User: The target is Gp74 of Clostridium phage phiCTP1.

Target sequence: MANHTTLNKPRVQDNGHNHKPIGTRSEDISSAFERDVDKAFRELEKLLLSKHRDYGPRNIADAPGGAINGLRVRMHDKLARINNLVDNNKNPEHESLEDSFKDMANYAIIGLLVLRDKWDK

Starting nanobody, numbered sequentially along the chain: EVQLVESGGGLVQPGGSLRLSCTTSTSDLDDMLVGWYRQAPGKQRELVASIFYDGYIIYADSMKGRFTISRDNARNTVFLEMNNLTTEDTAVYYCNAFLDLGLFGGLNYWGQGTQVTVSS

Backbone model:
Amino acid sequence: MANHTTLNKPRVQDNGHNHKPIGTRSEDISSAFERDVDKAFRELEKLLLSKHRDYGPRNIADAPGGAINGLRVRMHDKLARINNLVDNNKNPEHESLEDSFKDMANYAIIGLLVLRDKWDK
Amino acid sequence: EVQLVESGGGLVQPGGSLRLSCTTSTSDLDDMLVGWYRQAPGKQRELVASIFYDGYIIYADSMKGRFTISRDNARNTVFLEMNNLTTEDTAVYYCNAFLDLGLFGGLNYWGQGTQVTVSS
């Protein structure tokens, strides 16, 4: 019962046995999906920060009726555009629909920041 | 640049009606989000009604059933019909046209405002 010093490693569930390989087909598939999700969030972040630098916060912060009202109005208009593109089988550019989803996602993030008093800085 | 002109304000008795107009000669409003806002003395500017790109309409809760927004794209005009007015409706009414330029980009165009006064 002598060598429990290896048990000081922070491991969640595989206690005391570091010799088993980690990495299975299931773990590889999950890792690829997780990288795709991470990539999407990083693209959204870059877009948000770039537009914040270019336009500043006041289009949202000083929106008529308050920032949340401005966001819901913008999000409704964006959804109306998405519906028109989908309902009319228009696909002039794949980027147009994708851009609309990016904007919608970032409006949701901005709404969260507004509710937390972390927008307009 | 979009130049908006409001008209149709004035003095009216409680229970009365007014029709506001918002027009421009410099752009097409049919591609823009158009809304009516109002500002009473000492208060923040608040939404009254908006008419969206797809023709959907939002009214602020306190205006439901009394106010009607509509647009006439051939004349580049948006209307606000106000019925059963009360003294609480006294304010300067502003037209706003919004041009969406992507994520929180965009341009708000405001008219000069038209005064509505509801008084006995």
């Amino acid at each position: 019962m002598a060598n429990h010093t290896t048990l000081n490693k922070p491991r969640v569930q595989d206690n005391g046995h570091n010799h088993k390989p980690i990495g299975t087909r299931s773990e590889d598939i999950s890792s690829a999906f997780e990288r795709d999700v991470d990539k999407a969030f990083r693209e959204l972040e870059k877009l948000l920060l770039s537009k914040h630098r270019d336009y500043g916060p006041r289009n949202i912060a000083d929106a008529p009726g308050g920032a949340i009202n401005g966001l819901r109005v913008r999000m409704h208009d964006k959804l109306a555009r998405i519906n028109n593109l989908v309902d009319n089988n228009k696909n002039p550019e794949h980027e147009s629909l994708e851009d609309s989803f990016k904007d919608m996602a970032n409006y949701a993030i901005i709404g969260l920041l507004v509710l937390r008093d972390k927008w307009d800085k | 640049e979009v130049q908006l002109v409001e008209s149709g304000g004035g003095l009216v008795q409680p229970g009365g009606s007014l029709r506001l107009s918002c027009t421009t000669s410099t752009s097409d409003l049919d591609d823009m989000l158009v809304g009516w806002y109002r500002q009473a003395p000492g208060k923040q500017r608040e939404l009254v009604a908006s008419i969206f790109y797809d023709g959907y309409i939002i009214y602020a809760d306190s205006m439901k059933g009394r106010f009607t927004i509509s647009r006439d794209n051939a004349r580049n005009t948006v209307f606000l019909e106000m019925n059963n007015l009360t003294t609480e409706d006294t304010a300067v009414y502003y037209c706003n046209a919004f041009l969406d330029l992507g994520l929180f980009g965009g341009l708000n165009y405001w008219g000069q405002g038209t005064q509505v006064t509801v008084s006995s």

Model: All structures and binding effects here are model predictions, not experimental findings.

User: Is the F98L+G102S variant predicted to bind the target more strongly?

Model: No, it appears comparable, so the starting design stays. In the binder's CDR3, Leu98 loses phenylalanine's packing on target Arg74, while Ser102 adds backbone hydrogen bonds to target Arg74 and Tyr107. The loss and gain may cancel.

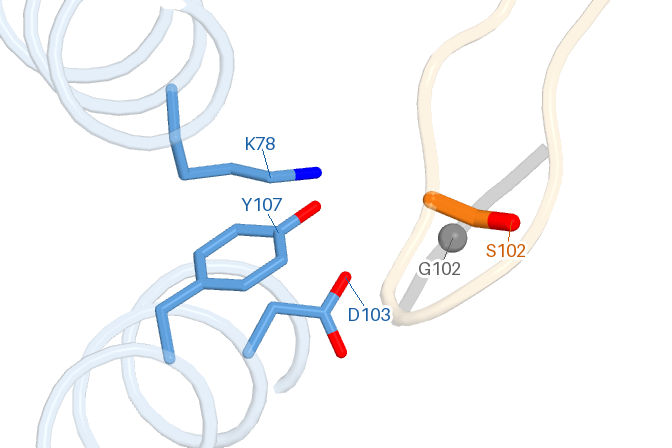
G102S near target Lys78, Asp103 and Tyr107, with the old side chain gray, the new one orange and target residues blue. Here and below, any dashes link polar atoms that lie close in one sampled model; some don't hold up in repeat predictions, and the text doesn't count them.

User: Is binding better after F98H, or not?

Model: Not better; it's predicted to be worse. The binder's Phe98 rests against target Arg74, and with histidine there is no reliable pose. A more polar ring may suit that spot poorly.

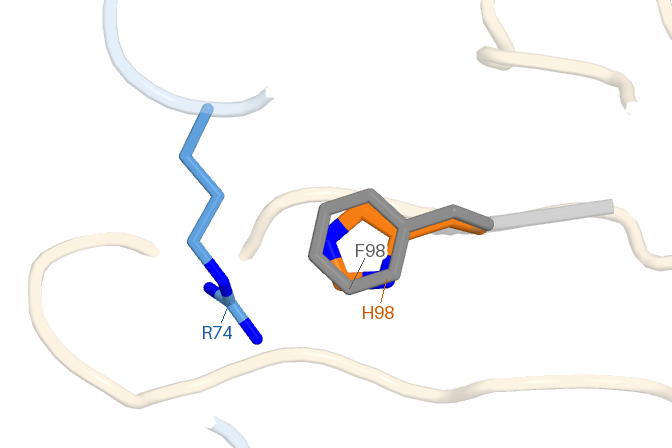
F98H beside target Arg74.

User: Is this binder improved by G106E?

Model: It appears not; predicted binding is about the same. In CDR3, Gly106 only grazes target Asn59, whereas glutamate forms a salt bridge with target Arg74. But binder Phe104 loses its backbone hydrogen bond to target Asn59, perhaps offsetting that gain.

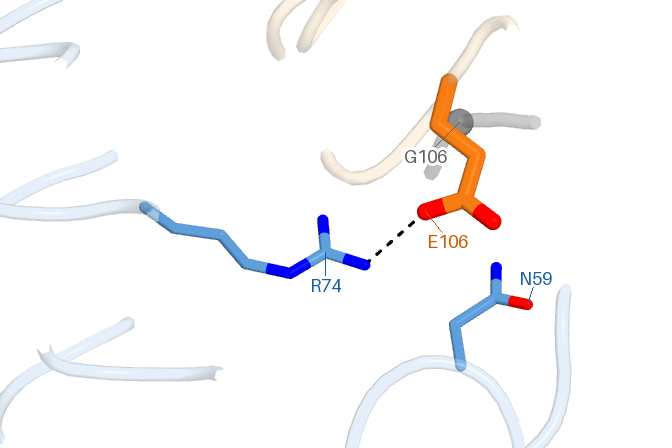
G106E with target Asn59 and Arg74.

User: Is the L33A+Y53S+G106R variant worth pursuing for binding?

Model: No, it's predicted to bind worse, and its placement is uncertain. It removes CDR1 Leu33, which packs on target Val73, and CDR2 Tyr53, which hydrogen-bonds to target Asn84. The new arginine might be repelled by target Arg74, but no mutation is isolated.

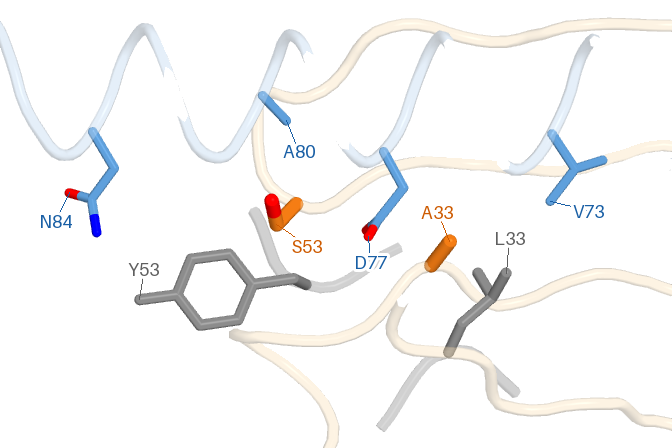
Y53S and L33A with target Val73, Asp77, Ala80 and Asn84.

User: Is Y53S+F98I+G105R predicted to bind more strongly?

Model: No, it appears to bind more weakly, without a dependable pose. Besides replacing the rings against target Asn84 and Arg74, it puts a long, positive side chain on CDR3's Gly105, whose backbone hydrogen-bonds to that same arginine. Any of these could be responsible.

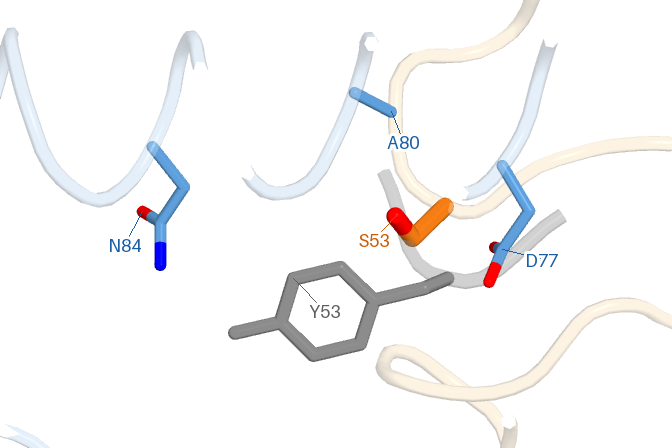
Y53S near target Asp77, Ala80 and Asn84.

User: Is binding better after F52I+F104Q, or not?

Model: It's predicted to be worse, with no convincing pose. In CDR2, Phe52 lies against target Val73, His76 and Asp77. In CDR3, Phe104 fills a largely hydrophobic pocket that includes target Leu48, Tyr55, Ile60, Ile110 and Trp119. Polar glutamine probably suits it badly, though losing Phe52 may also matter.

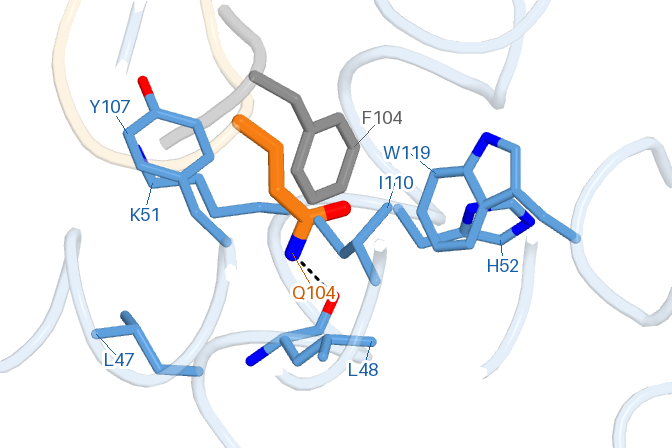
F104Q among target Leu47, Leu48, Lys51, His52, Tyr107, Ile110 and Trp119.

User: Is this binder improved by Y56G+L103V?

Model: It appears not; the prediction hardly changes. CDR2 loses Tyr56's packing on target His76. In CDR3, the shorter Val103 still reaches target Leu47 and Lys51 but no longer packs on Leu48, Asp103, Asn106 or Tyr107. New contacts elsewhere, such as binder Leu33 against target Asp77, may compensate.

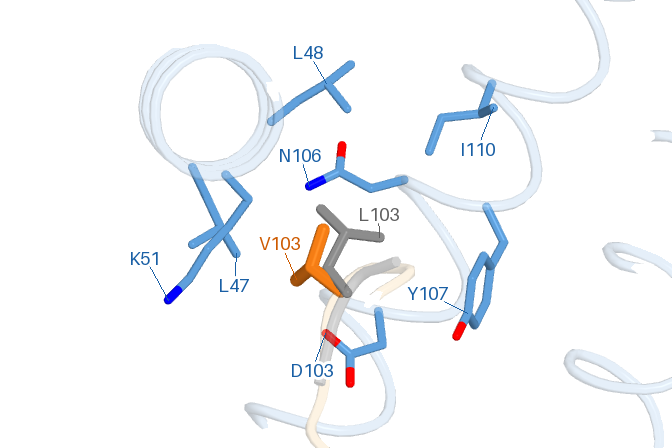
L103V among target Leu47, Leu48, Lys51, Asp103, Asn106, Tyr107 and Ile110.

User: Is L33A+Y53S+F104L worth pursuing for binding?

Model: Yes, it's predicted to bind far better and becomes the best design so far. Binder Leu104 keeps most of phenylalanine's pocket contacts and its backbone hydrogen bonds to target Asn59 and Tyr107. Binder Ala33 and Ser53 make little contact, while framework Tyr37 and Leu47 now engage target Asn69. Smaller side chains may let the nanobody seat better. L33A+Y53S fared worse alongside G106R, so the accompanying mutation matters.

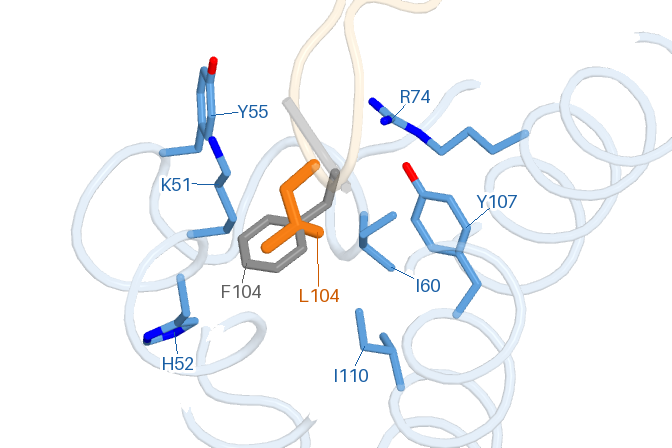
F104L among target Lys51, His52, Tyr55, Ile60, Arg74, Tyr107 and Ile110.

User: Is S53P+D54N+N96G predicted to bind more strongly than that?

Model: No, it appears to bind far more weakly, and no clear pose emerges. In CDR2, Asp54 hydrogen-bonds to target His76 and packs on Ala80. Removing its charge or placing proline beside it could disturb this. Glycine replacing Asn96, which brushes target Pro64, might also loosen the base of CDR3.

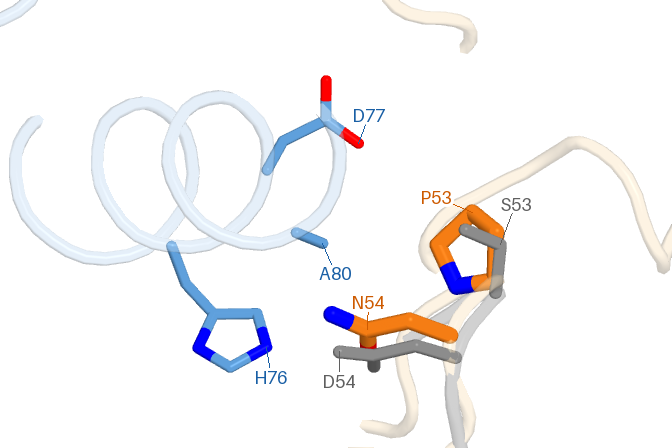
D54N and S53P, laid onto the earlier design's pose, with target His76, Asp77 and Ala80.

User: Is binding better after G102A, or not?

Model: No, it's predicted to be worse. Binder Gly102 makes a backbone hydrogen bond to target Tyr107. Alanine loses it and only skims its neighbors, including target Lys51 and Tyr55, so the methyl group seems to offer little in return.

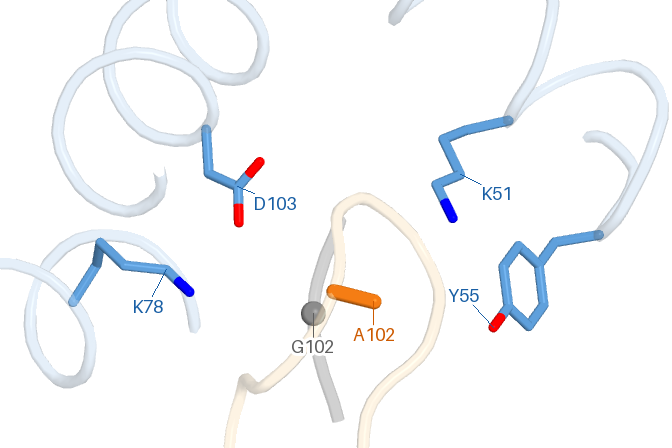
G102A with target Lys51, Tyr55, Lys78 and Asp103.

User: Is this binder improved by N96L+L103Q?

Model: It appears not; predicted binding worsens sharply, and the pose is unresolved. Binder Leu103 packs against target Leu47, Lys51 and Tyr107, among others, and glutamine may be too polar there. However, binder Asn96 also changes here, as it did in the other sharp decline.

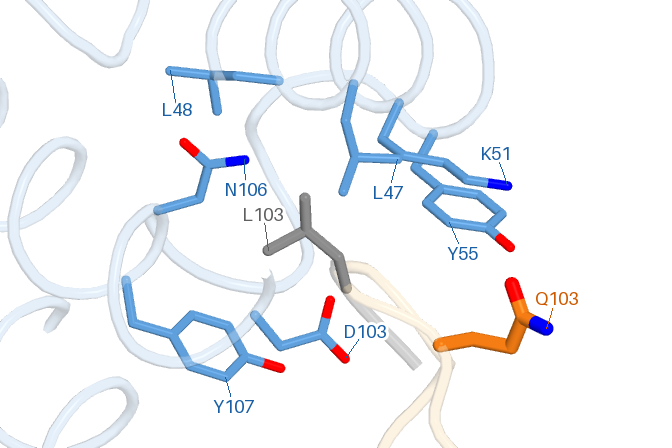
L103Q among target Leu47, Leu48, Lys51, Tyr55, Asp103, Asn106 and Tyr107.

User: Is F98L+G102D worth pursuing for binding?

Model: Not for binding; it's predicted to be about unchanged. Binder Asp102 trades glycine's backbone hydrogen bond to target Tyr107 for a salt bridge with Lys51 and a hydrogen bond to Tyr55. Binder Leu98 meets target Val73 and Arg74 more lightly than phenylalanine does, which may offset any gain.

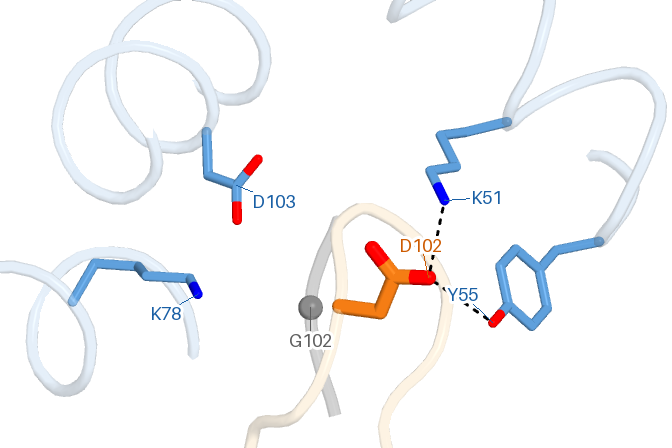
G102D with target Lys51, Tyr55, Lys78 and Asp103.

User: Is I58L+D100Q predicted to bind more strongly?

Model: Yes, it appears to, making it the best design so far. In CDR3, Asp100 forms a salt bridge with target Lys78 but sits near the like-charged target Asp77. Neutral glutamine avoids that repulsion, packs on target Arg74 and hydrogen-bonds to Tyr107. That is a plausible explanation, since CDR2's Leu58 packs on target Arg72 just as isoleucine does, but neither mutation is tested alone.

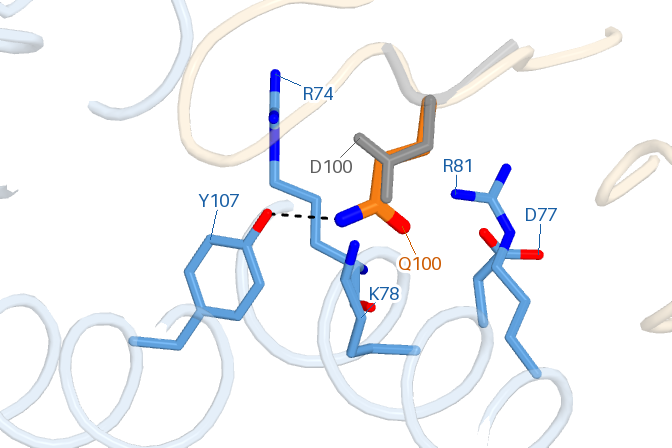
D100Q with target Arg74, Asp77, Lys78, Arg81 and Tyr107.

User: On this design, is binding better after G106E, or not?

Model: Better, yes, by prediction, and it becomes the best design so far. Where glycine just brushes target Arg74, glutamate forms a salt bridge with it and packs on Asn59. Binder Ser53 also gains a hydrogen bond to target Asn84. The same bridge brought no benefit in the starting design, so its value seems to depend on the surrounding residues.

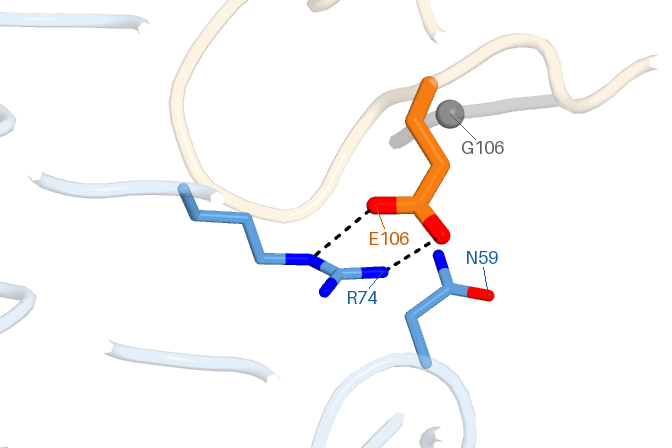
G106E with target Asn59 and Arg74.

User: Is this binder improved by L103F+G105Y?

Model: It appears not; predicted binding worsens. Binder Phe103 reaches target Ile110 but loses the backbone hydrogen bond to target Asp103, while binder Tyr105 packs on target Tyr55. Between them, Leu104 loses its contacts with target His52 and Ile110 and its backbone bond to Tyr107. The added rings may pry it from its pocket.

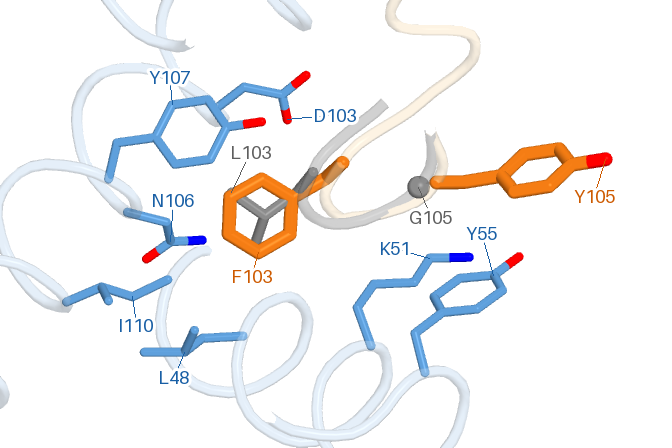
L103F and G105Y with target Leu48, Lys51, Tyr55, Asp103, Asn106, Tyr107 and Ile110.

User: Is V34L+F98L worth pursuing for binding?

Model: Yes, it's predicted to bind better and is now the best design so far. Binder position 34, in CDR1, has no lasting target contact before or after. Binder Leu98 keeps phenylalanine's packing on target Arg74 but leaves Asp77, which binder Ala33 now touches. These contacts don't clearly explain the gain.

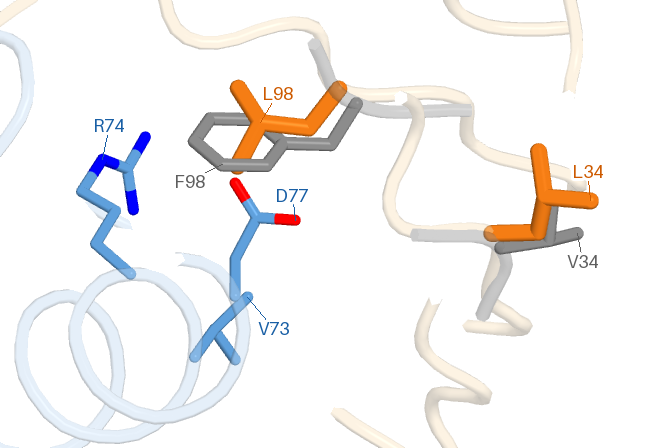
F98L and V34L with target Val73, Arg74 and Asp77.

User: Is the G105W variant predicted to bind more strongly?

Model: No, it appears to bind more weakly. Tryptophan packs on target Tyr55, which glycine only grazes, but binder Leu103 shifts from target Leu48, Lys51 and Asp103 toward Leu47 and Asp99. As with tyrosine here, bulk seems to displace the loop.

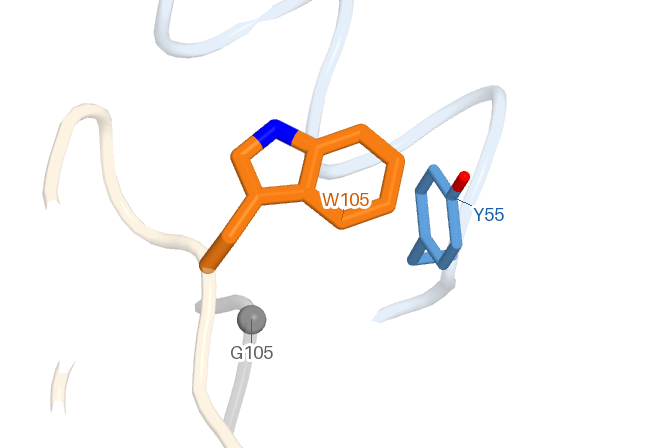
G105W beside target Tyr55.

User: Is binding better after G102L+N108S, or not?

Model: It's predicted to be worse. Binder Leu102 adds packing on target Lys51 and Tyr55, but Leu104 loses its backbone hydrogen bond to target Tyr107. Binder Ser108, also in CDR3, gives up asparagine's faint contact with target Arg74. Together with G102A, this suggests position 102 suits nonpolar side chains poorly, though N108S could contribute.

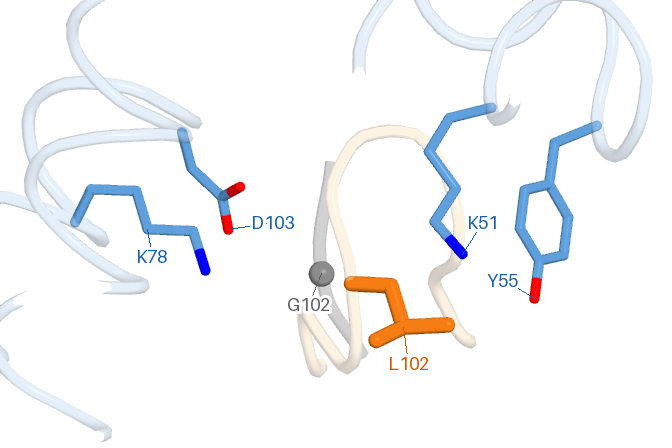
G102L with target Lys51, Tyr55, Lys78 and Asp103.

User: Which design is best overall?

Model: The one carrying L33A+V34L+Y53S+I58L+F98L+D100Q+F104L+G106E. It is predicted to bind far better than the starting nanobody, with a confidently modelled interface.

Final sequence: EVQLVESGGGLVQPGGSLRLSCTTSTSDLDDMALGWYRQAPGKQRELVASIFSDGYILYADSMKGRFTISRDNARNTVFLEMNNLTTEDTAVYYCNALLQLGLLGELNYWGQGTQVTVSS

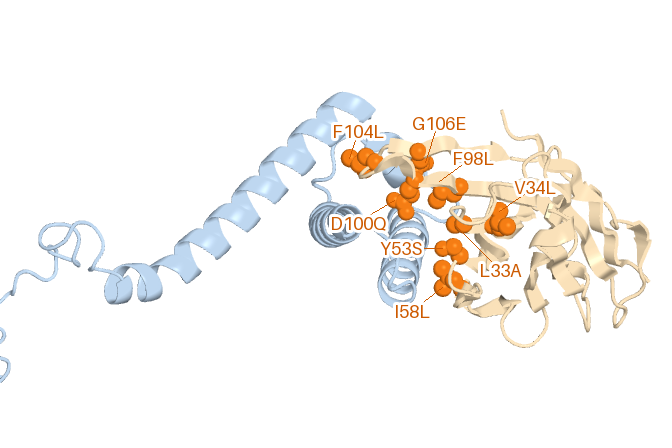
The final complex, with the target pale blue, the binder pale orange and side chains that differ from the start as orange spheres.

User: What does this target want from a binder?

Model: The predictions favor a CDR3 tip of medium-sized hydrophobic residues set between the target's helices. Leu103 lies against target Leu48, Lys51 and Tyr107, and Leu104 fills the pocket lined by target Tyr55, Ile60, Ile110 and Trp119. Glycines at binder positions 102 and 105 seem to keep this tip seated.

Around target Arg74, the favored binder residues are a hydrophobic Leu98, an acidic Glu106 and a neutral, hydrogen-bonding Gln100, which also suits the nearby target Asp77.

CDR2 supports this with Phe52, Asp54, Tyr56 and Leu58 along the target helix running from Arg72 to Asn84, while framework Tyr37, Arg45 and Trp110 pack on target Pro64. The best design has small residues at binder positions 33 and 53, though their benefit is never isolated.

The predictions argue against histidine at binder position 98, alanine at 102 and bulk at 105. Less certainly, because other mutations came with them, they also disfavor glutamine at 103 or 104, phenylalanine at 103, leucine at 102, arginine at 106, proline at 53 and replacing Asn96.